Engineer: What surface does this antibody Fv cover on its target, the Arabidopsis Costars family protein At4g33640?

Target sequence: MNVDEEIQKLEEEIHRLGSRQTDGSYKVTFGVLFNDDRCANIFEALVGTLRAAKKRKIVAFEGELLLQGVHDKVEITLRPTPPPPQAAAATAASS

Starting design: VH: QITLKESGPTLVKPTQTLTLTCTFSGFSLTYRVPLISWIRQPPGKALEWLASIYGSGSNEYNPSLKSRLTVTKDTSKNQVVLTMTNMDPVDTATYYCARMLLGDFDYWGQGTLVTVSS VL: DIQMTQSPSSLSTSVGDRVTITCRASQDINKIVAWYQQKPGKAPKLLIYDASKLQSGVASRFSGSGSGTDFTFTISSLQPEDVATYFCQQDYKFPITFGQGTKLEIK

In silico complex, binder last:
């Protein structure tokens, strides 16, 4: 599985395991992700995938290190995927 | 125009397996959103979420029914298929497929009543 | 799992009256509540999301409020076409759960 595919799976797993916020983001702790059986089967190197997603601004979390047992309570935020388009303009254009 | 429509048998005998198809149009499944979900409603009772499927084929199931449910997709036909094993009269309900966008169900099929009876 | 407890189970009132329906979550779900209207023989229709935001195309007499565990749905002036069953729903986290519904009738 390539990095792009791993990041797409990561988004789905955070969406599945996380809690939705009013801004459309989802939040889950590192410990929840790391200890989930499905995530363990999907991700060969979960921390590497999380760092790649952070560099692409798909997720956010504090700090540079995510160590099992030490950083289990670190919150991972999946950023919203709202369409960037302006809905009012799209309504006018669709006629 | 966004539409969803359920199809399948309306009468099933106890112990049989139910297979329902949701055919949708007007949108594409992508990896994160939207999802297609199956929701049922026994006559006069509350809605019950059964399962959701992502565009990737990943899915999530209601934990109380997980052992009896399978949801798959056929992207080439714009179809999502629900399979529910070991049907019982208590499973009599209207079965809906719905589009889930950001956690809310914004488009629903008309529903199909499935009766489980000897 | 997050349980959604809705009250009352049924309500009979007059055209023009203010209608109030409540929903309680078994844990804090911030404002992540939706409200649906379901007419007999029809699929549910989304009215309110994020506790208070009106879905596009929905009449302004419908409103919602609340945060945390206690949520309220209001029809400011009941119309004949509002006869339906109303449901709350949380989408804060899986599994998705619904309230039991409130059947609204006109006297």
């Amino acid at each position: 599985m390539n990095v792009d595919e791993e990041i797409q799976k990561l988004e789905e797993e955070i969406h599945r395991l996380g809690s939705r916020q009013t801004d459309g983001s989802y939040k889950v702790t590192f410990g929840v992700l790391f200890n989930d059986d499905r995530c363990a089967n999907i991700f060969e190197a979960l921390v590497g995938t999380l760092r790649a997603a952070k560099k692409r601004k798909i997720v956010a979390f504090e700090g540079e290190l995510l160590l099992q047992g030490v950083h289990d309570k670190v919150e991972i935020t999946l950023r919203p995927t709202p369409p960037p388009p302006q809905a009012a303009a799209a309504t006018a254009a669709s006629s | 125009q966004i539409t969803l429509k359920e199809s399948g048998p309306t009468l099933v005998k106890p112990t049989q397996t139910l297979t329902l198809t949701c055919t949708f149009s007007g949108f594409s499944l992508t990896y994160r959103v939207p999802l297609i979900s199956w929701i049922r409603q026994p006559p006069g009772k509350a809605l019950e979420w059964l399962a959701s499927i992502y565009g990737s084929g990943s899915n999530e199931y209601n934990p109380s029914l997980k052992s009896r449910l399978t949801v798959t997709k056929d992207t080439s036909k714009n179809q999502v298929v629900l399979t529910m094993t070991n049907m019982d009269p208590v499973d009599t309900a209207t079965y809906y497929c719905a589009r889930m966008l950001l956690g809310d169900f914004d488009y629903w099929g008309q529903g199909t009543l499935v009766t489980v009876s000897s | 799992d997050i349980q959604m407890t809705q009250s009352p189970s049924s309500l009979s009132t007059s055209v023009g009256d203010r209608v109030t329906i409540t929903c309680r979550a078994s844990q804090d779900i911030n404002k992540i509540v939706a409200w649906y209207q379901q007419k007999p023989g029809k699929a549910p229709k989304l009215l309110i999301y994020d506790a208070s935001k009106l879905q596009s195309g929905v009449a302004s007499r419908f409103s919602g409020s609340g945060s945390g565990t206690d949520f309220t749905f209001t029809i400011s002036s009941l119309q004949p076409e509002d006869v339906a069953t109303y449901f709350c729903q949380q989408d804060y986290k899986f599994p998705i759960t619904f309230g039991q519904g409130t059947k609204l009738e006109i006297k």

Analyst: It covers a charged helical face and the strand and loop that follow. The heavy chain meets Glu11, Glu12, His15 and Arg16, while the light chain gathers around Arg20. All structures and binding effects here are computed, not measured. Binder residues carry H: or L:, target residues have no prefix, and numbering is sequential along each chain.

Engineer: Up, down or flat: how does H:valine 33 to leucine affect binding?

Analyst: Flat, by prediction. Both side chains in this CDR-H1 position only graze Thr81, so the extra carbon appears to add little. Valine stays.

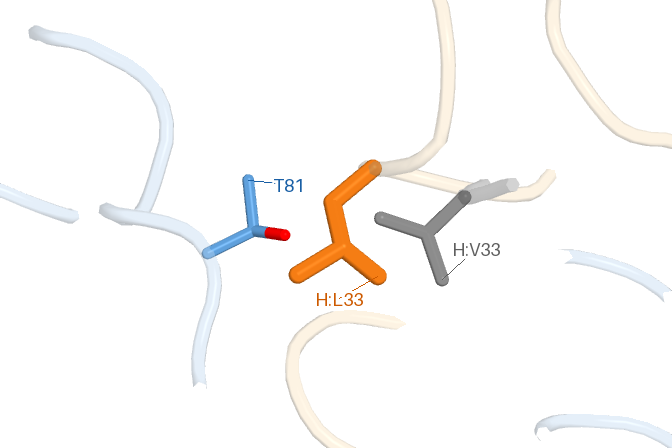
H:valine 33 to leucine near Thr81, with the old side chain gray, the new one orange and the target blue. These views use one predicted model apiece and draw its polar contacts as dashes; some don't hold up in repeat predictions, and the text doesn't count them.

Engineer: Does H:tyrosine 54 to arginine make the binder stick better?

Analyst: No, predicted binding is far worse. In CDR-H2, H:Tyr54 rests against Glu12 and His15, hydrogen bonding to His15 and the Glu12 backbone. The arginine variant cannot be placed reliably, perhaps because a flexible, charged chain cannot replace that ring. Tyrosine stays.

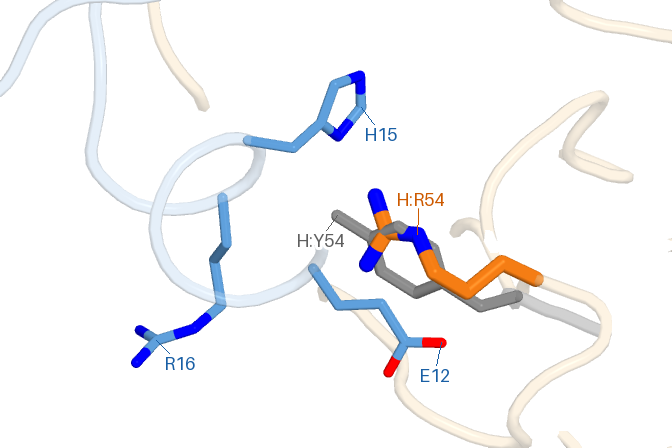
H:tyrosine 54 to arginine, overlaid on the earlier pose beside Glu12, His15 and Arg16.

Engineer: Say we change H:serine 58 to tyrosine. Gain, loss or no real change?

Analyst: A large predicted loss. This CDR-H2 serine hydrogen bonds to Lys9 and Glu12, and with tyrosine no dependable binding arrangement emerges. The bulky ring probably cannot fit where the small hydroxyl does, so serine remains.

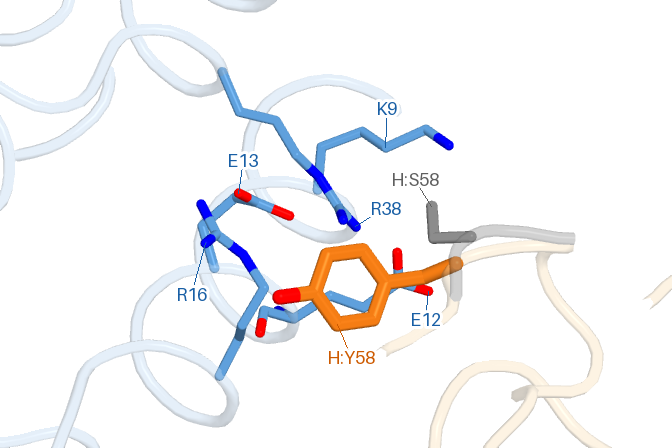
H:serine 58 to tyrosine, overlaid on the earlier pose near Lys9, Glu12 and Arg38.

Engineer: With H:aspartate 104 to arginine, does the binder hold on any differently?

Analyst: Yes, it is predicted to hold on better. The CDR-H3 aspartate only brushes Arg20, and its replacement puts a positive charge near that positive residue. That would normally be unfavorable, so the contacts do not explain the gain. This becomes the best design so far.

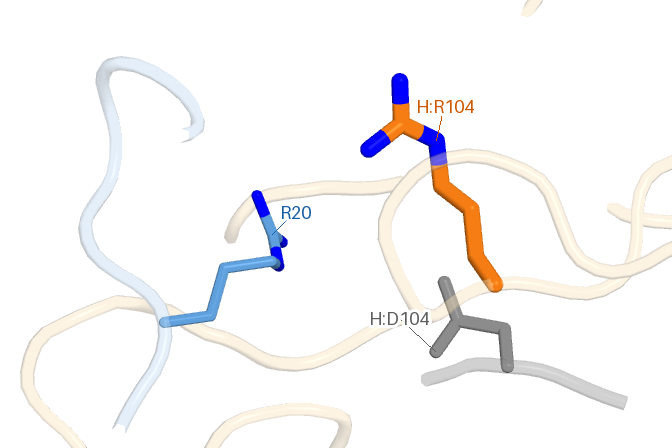
H:aspartate 104 to arginine beside Arg20.

Engineer: Is binding up, down or flat with L:serine 56 to threonine?

Analyst: Flat in the predictions. Neither residue makes lasting contact with the target from this CDR-L2 position, and the mutation is not kept.

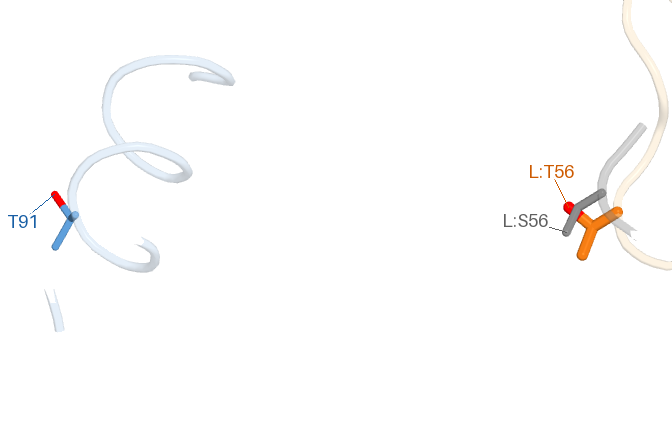
L:serine 56 to threonine, shown with the target's Thr91.

Engineer: Would L:isoleucine 32 to phenylalanine improve the grip?

Analyst: No, computed binding is worse. Both residues lie against Arg20, Gln21 and Thr22 from CDR-L1, so the contacts offer no clear reason. Isoleucine stays.

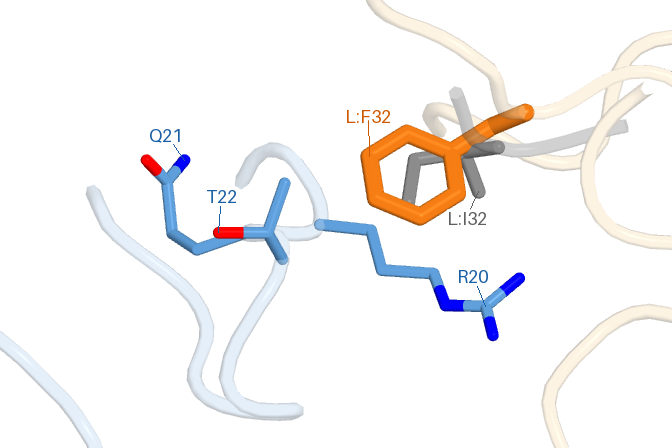
L:isoleucine 32 to phenylalanine beside Arg20, Gln21 and Thr22.

Engineer: Suppose we take H:leucine 102 to tryptophan. Gain, loss or neither?

Analyst: No real change is predicted. This CDR-H3 position keeps its backbone hydrogen bond to Arg20, which needs no particular side chain. Tryptophan also leans on Pro83, apparently to little effect, so leucine remains.

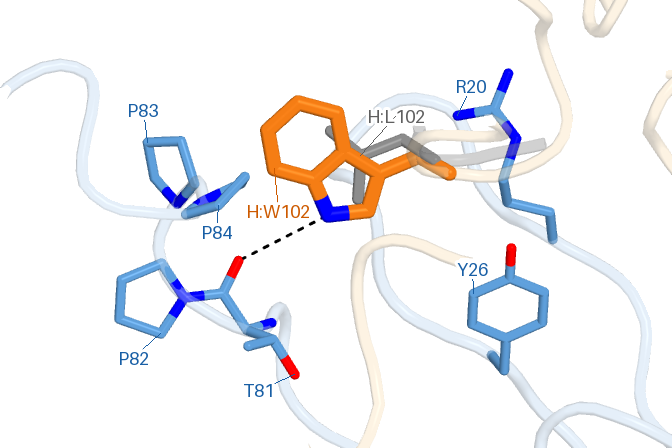
H:leucine 102 to tryptophan near Arg20, Tyr26 and Pro83.

Engineer: Does the hold change if we pair H:glycine 26 to asparagine with L:aspartate 91 to alanine?

Analyst: Yes, the modelled hold is far weaker. H:Gly26 in CDR-H1 scarcely reaches Gln86, whereas L:Asp91 in CDR-L3 forms a salt bridge with Arg20. The variant has no trustworthy placement. Losing the bridge is a plausible cause, but this step does not separate the mutations. Both are dropped.

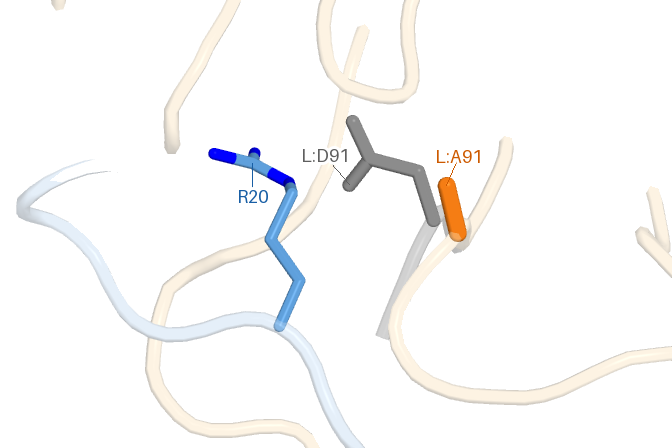
L:aspartate 91 to alanine, overlaid on the earlier pose beside Arg20.

Engineer: Up, down or flat for H:glutamate 60 to phenylalanine?

Analyst: Up, as computed. The CDR-H2 glutamate lies against Arg16 and forms a salt bridge with it, while phenylalanine keeps only the packing. An aromatic face can suit arginine and costs less to remove from water than a carboxylate, which may outweigh the lost bridge. H:Phe60 joins H:Arg104 in the best design so far.

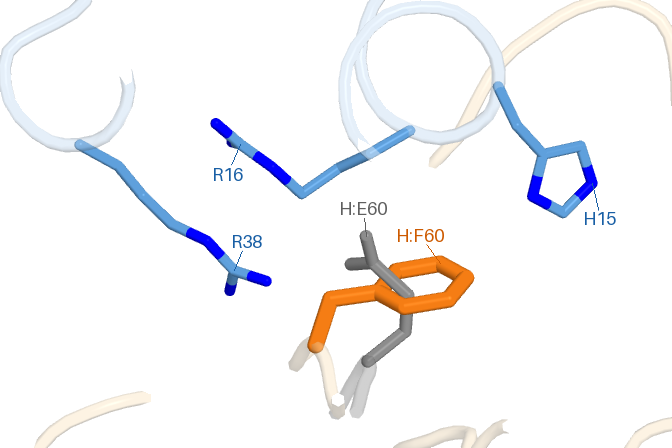
H:glutamate 60 to phenylalanine near His15, Arg16 and Arg38.

Engineer: Does H:arginine 32 to threonine help it stick?

Analyst: No, predicted binding stays roughly where it was. This CDR-H1 arginine contacts Glu11, Leu78 and Thr81, with a salt bridge to Glu11 and hydrogen bonds to Thr81 and the Arg79 backbone. Threonine merely skims Glu11 and Glu12. Arginine's bonds may only just repay the cost of immobilizing and dehydrating it. The mutation is not carried forward.

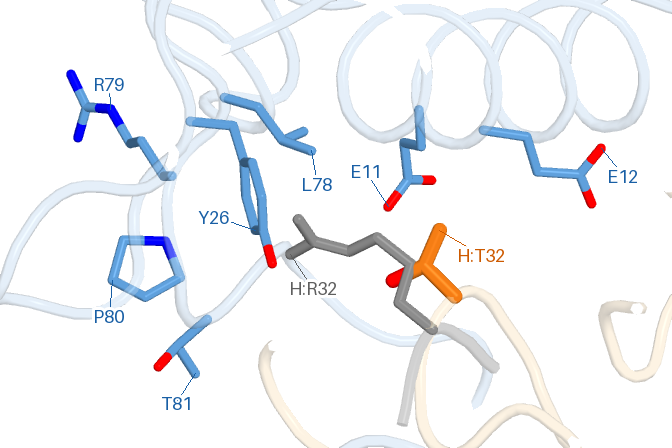
H:arginine 32 to threonine near Glu11, Glu12, Leu78, Arg79 and Thr81.

Engineer: Say we combine H:valine 33 to leucine with H:proline 34 to glutamate. Gain, loss or no real change?

Analyst: A predicted gain. Neither CDR-H1 position has a persistent target contact beforehand. Now H:Leu33 nestles against Glu11, Glu12, His15 and Tyr26, while H:Glu34 still makes none. Nearby, H:Tyr31 gains contact with Pro84 and loses a hydrogen bond to Glu11.

Leucine alone made little difference in the starting design, so replacing the rigid proline may let the loop bring it into place. However, the background also differs and glutamate is untested alone, so neither gets sole credit. Both enter the best design so far.

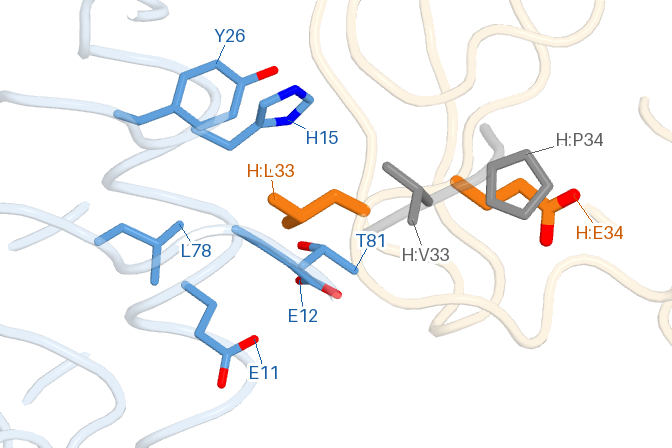
H:valine 33 to leucine and H:proline 34 to glutamate near Glu11, Glu12, His15 and Tyr26, with the old binder overlaid on the new pose.

Engineer: If we swap L:tyrosine 92 to histidine, does it hold differently?

Analyst: Not really, the expected hold is as before. Both CDR-L3 residues sit against Ser19 and pair backbone to backbone with Arg20. Histidine adds another hydrogen bond to the Arg20 backbone without evident benefit, so tyrosine stays.

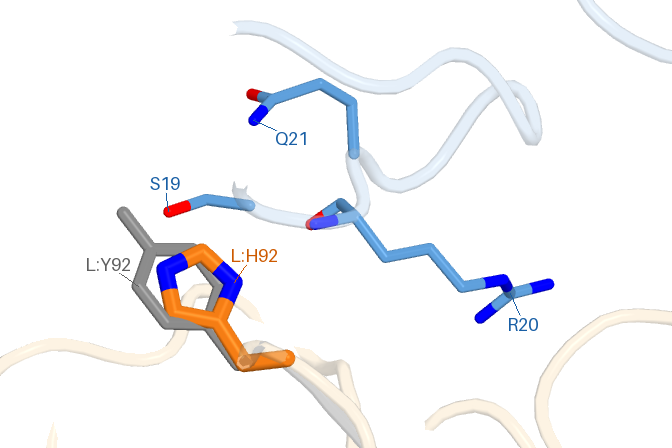
L:tyrosine 92 to histidine beside Ser19, Arg20 and Gln21.

Engineer: Does H:leucine 33 to tyrosine send binding up or down, or leave it flat?

Analyst: The prediction is flat. Tyrosine keeps Glu11 and His15 but trades Glu12 and Tyr26 for Leu78, and the binder shifts. H:Tyr31 and H:Leu102 gain hydrogen bonds, H:Arg32 moves its packing from Thr81 to Glu12, and H:Leu101 leaves Pro84. These exchanges may cancel out. Leucine remains.

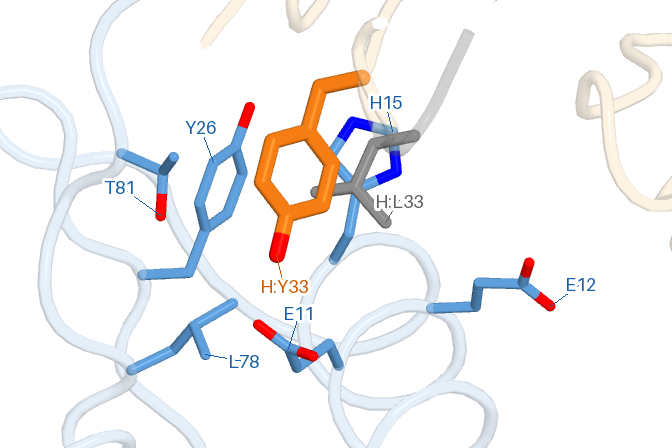
H:leucine 33 to tyrosine among Glu11, Glu12, His15, Tyr26 and Leu78.

Engineer: In this background, does L:isoleucine 32 to phenylalanine make it stick better?

Analyst: No, modelled binding is about the same. Either residue again meets Arg20, Gln21 and Thr22. Elsewhere, H:Leu102 gains a backbone hydrogen bond to Arg20, while H:Arg32 loses packing against Glu11 and H:Leu35 against His15. Given the earlier loss, the effect seems to depend on context. Isoleucine is retained.

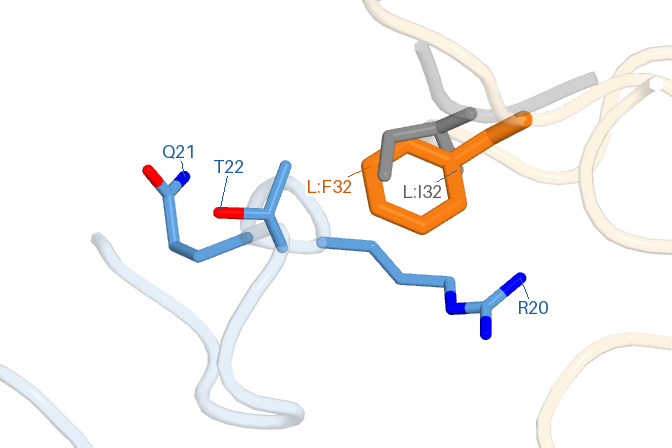
L:isoleucine 32 to phenylalanine, shown with Arg20, Gln21 and Thr22.

Engineer: Gain, loss or no real change from H:leucine 102 to arginine?

Analyst: No real change in computed binding. Leucine here only brushes Arg20 and Thr81, and arginine just grazes Arg20, while neighboring H:Leu101 loses contact with Pro84. As with tryptophan, the side chain seems to matter little. Leucine stays.

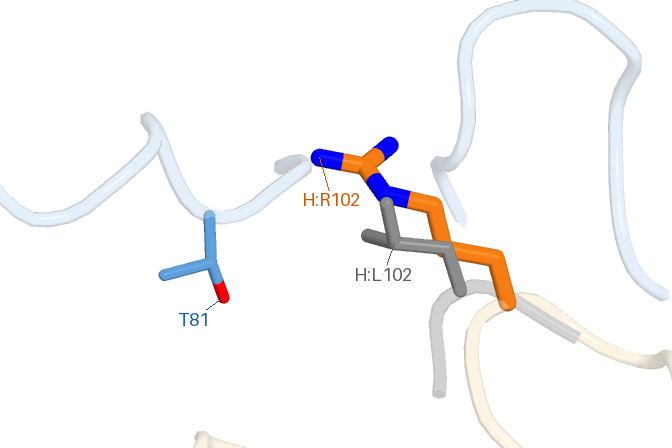
H:leucine 102 to arginine near Thr81.

Engineer: Which design ranks best overall?

Analyst: The one carrying H:Leu33, H:Glu34, H:Phe60 and H:Arg104. It is predicted to bind far better than the start, with a confidently modelled interface.

Its sequence: VH: QITLKESGPTLVKPTQTLTLTCTFSGFSLTYRLELISWIRQPPGKALEWLASIYGSGSNFYNPSLKSRLTVTKDTSKNQVVLTMTNMDPVDTATYYCARMLLGRFDYWGQGTLVTVSS VL: DIQMTQSPSSLSTSVGDRVTITCRASQDINKIVAWYQQKPGKAPKLLIYDASKLQSGVASRFSGSGSGTDFTFTISSLQPEDVATYFCQQDYKFPITFGQGTKLEIK

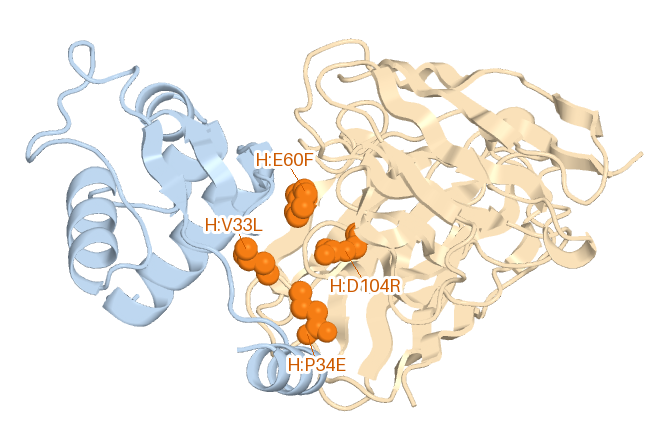
The whole final complex, with the target pale blue, the binder pale orange and side chains that differ from the start as orange spheres.

Engineer: What does this target want from a binder?

Analyst: Along the helix, the predictions favor aromatic H:Tyr54 against Glu12 and His15, a small hydroxyl at H:Ser58, and aromatic H:Phe60 against Arg16. They also favor leucine or tyrosine at H:33 alongside H:Glu34. Around Arg20, the favored design keeps acidic L:Asp50 and L:Asp91, packing from L:Ile32 and a backbone bond from L:92. H:Arg104 is preferred to aspartate, for no evident reason.

The mutations tried at H:32, H:102, L:56 and L:92 make little predicted difference, so extra contacts alone are a poor guide. The predictions argue against arginine at H:54, a bulky ring at H:58, and removing the L:Asp91 charge together with changing H:Gly26. Phenylalanine at L:32 is predicted to be neutral at best.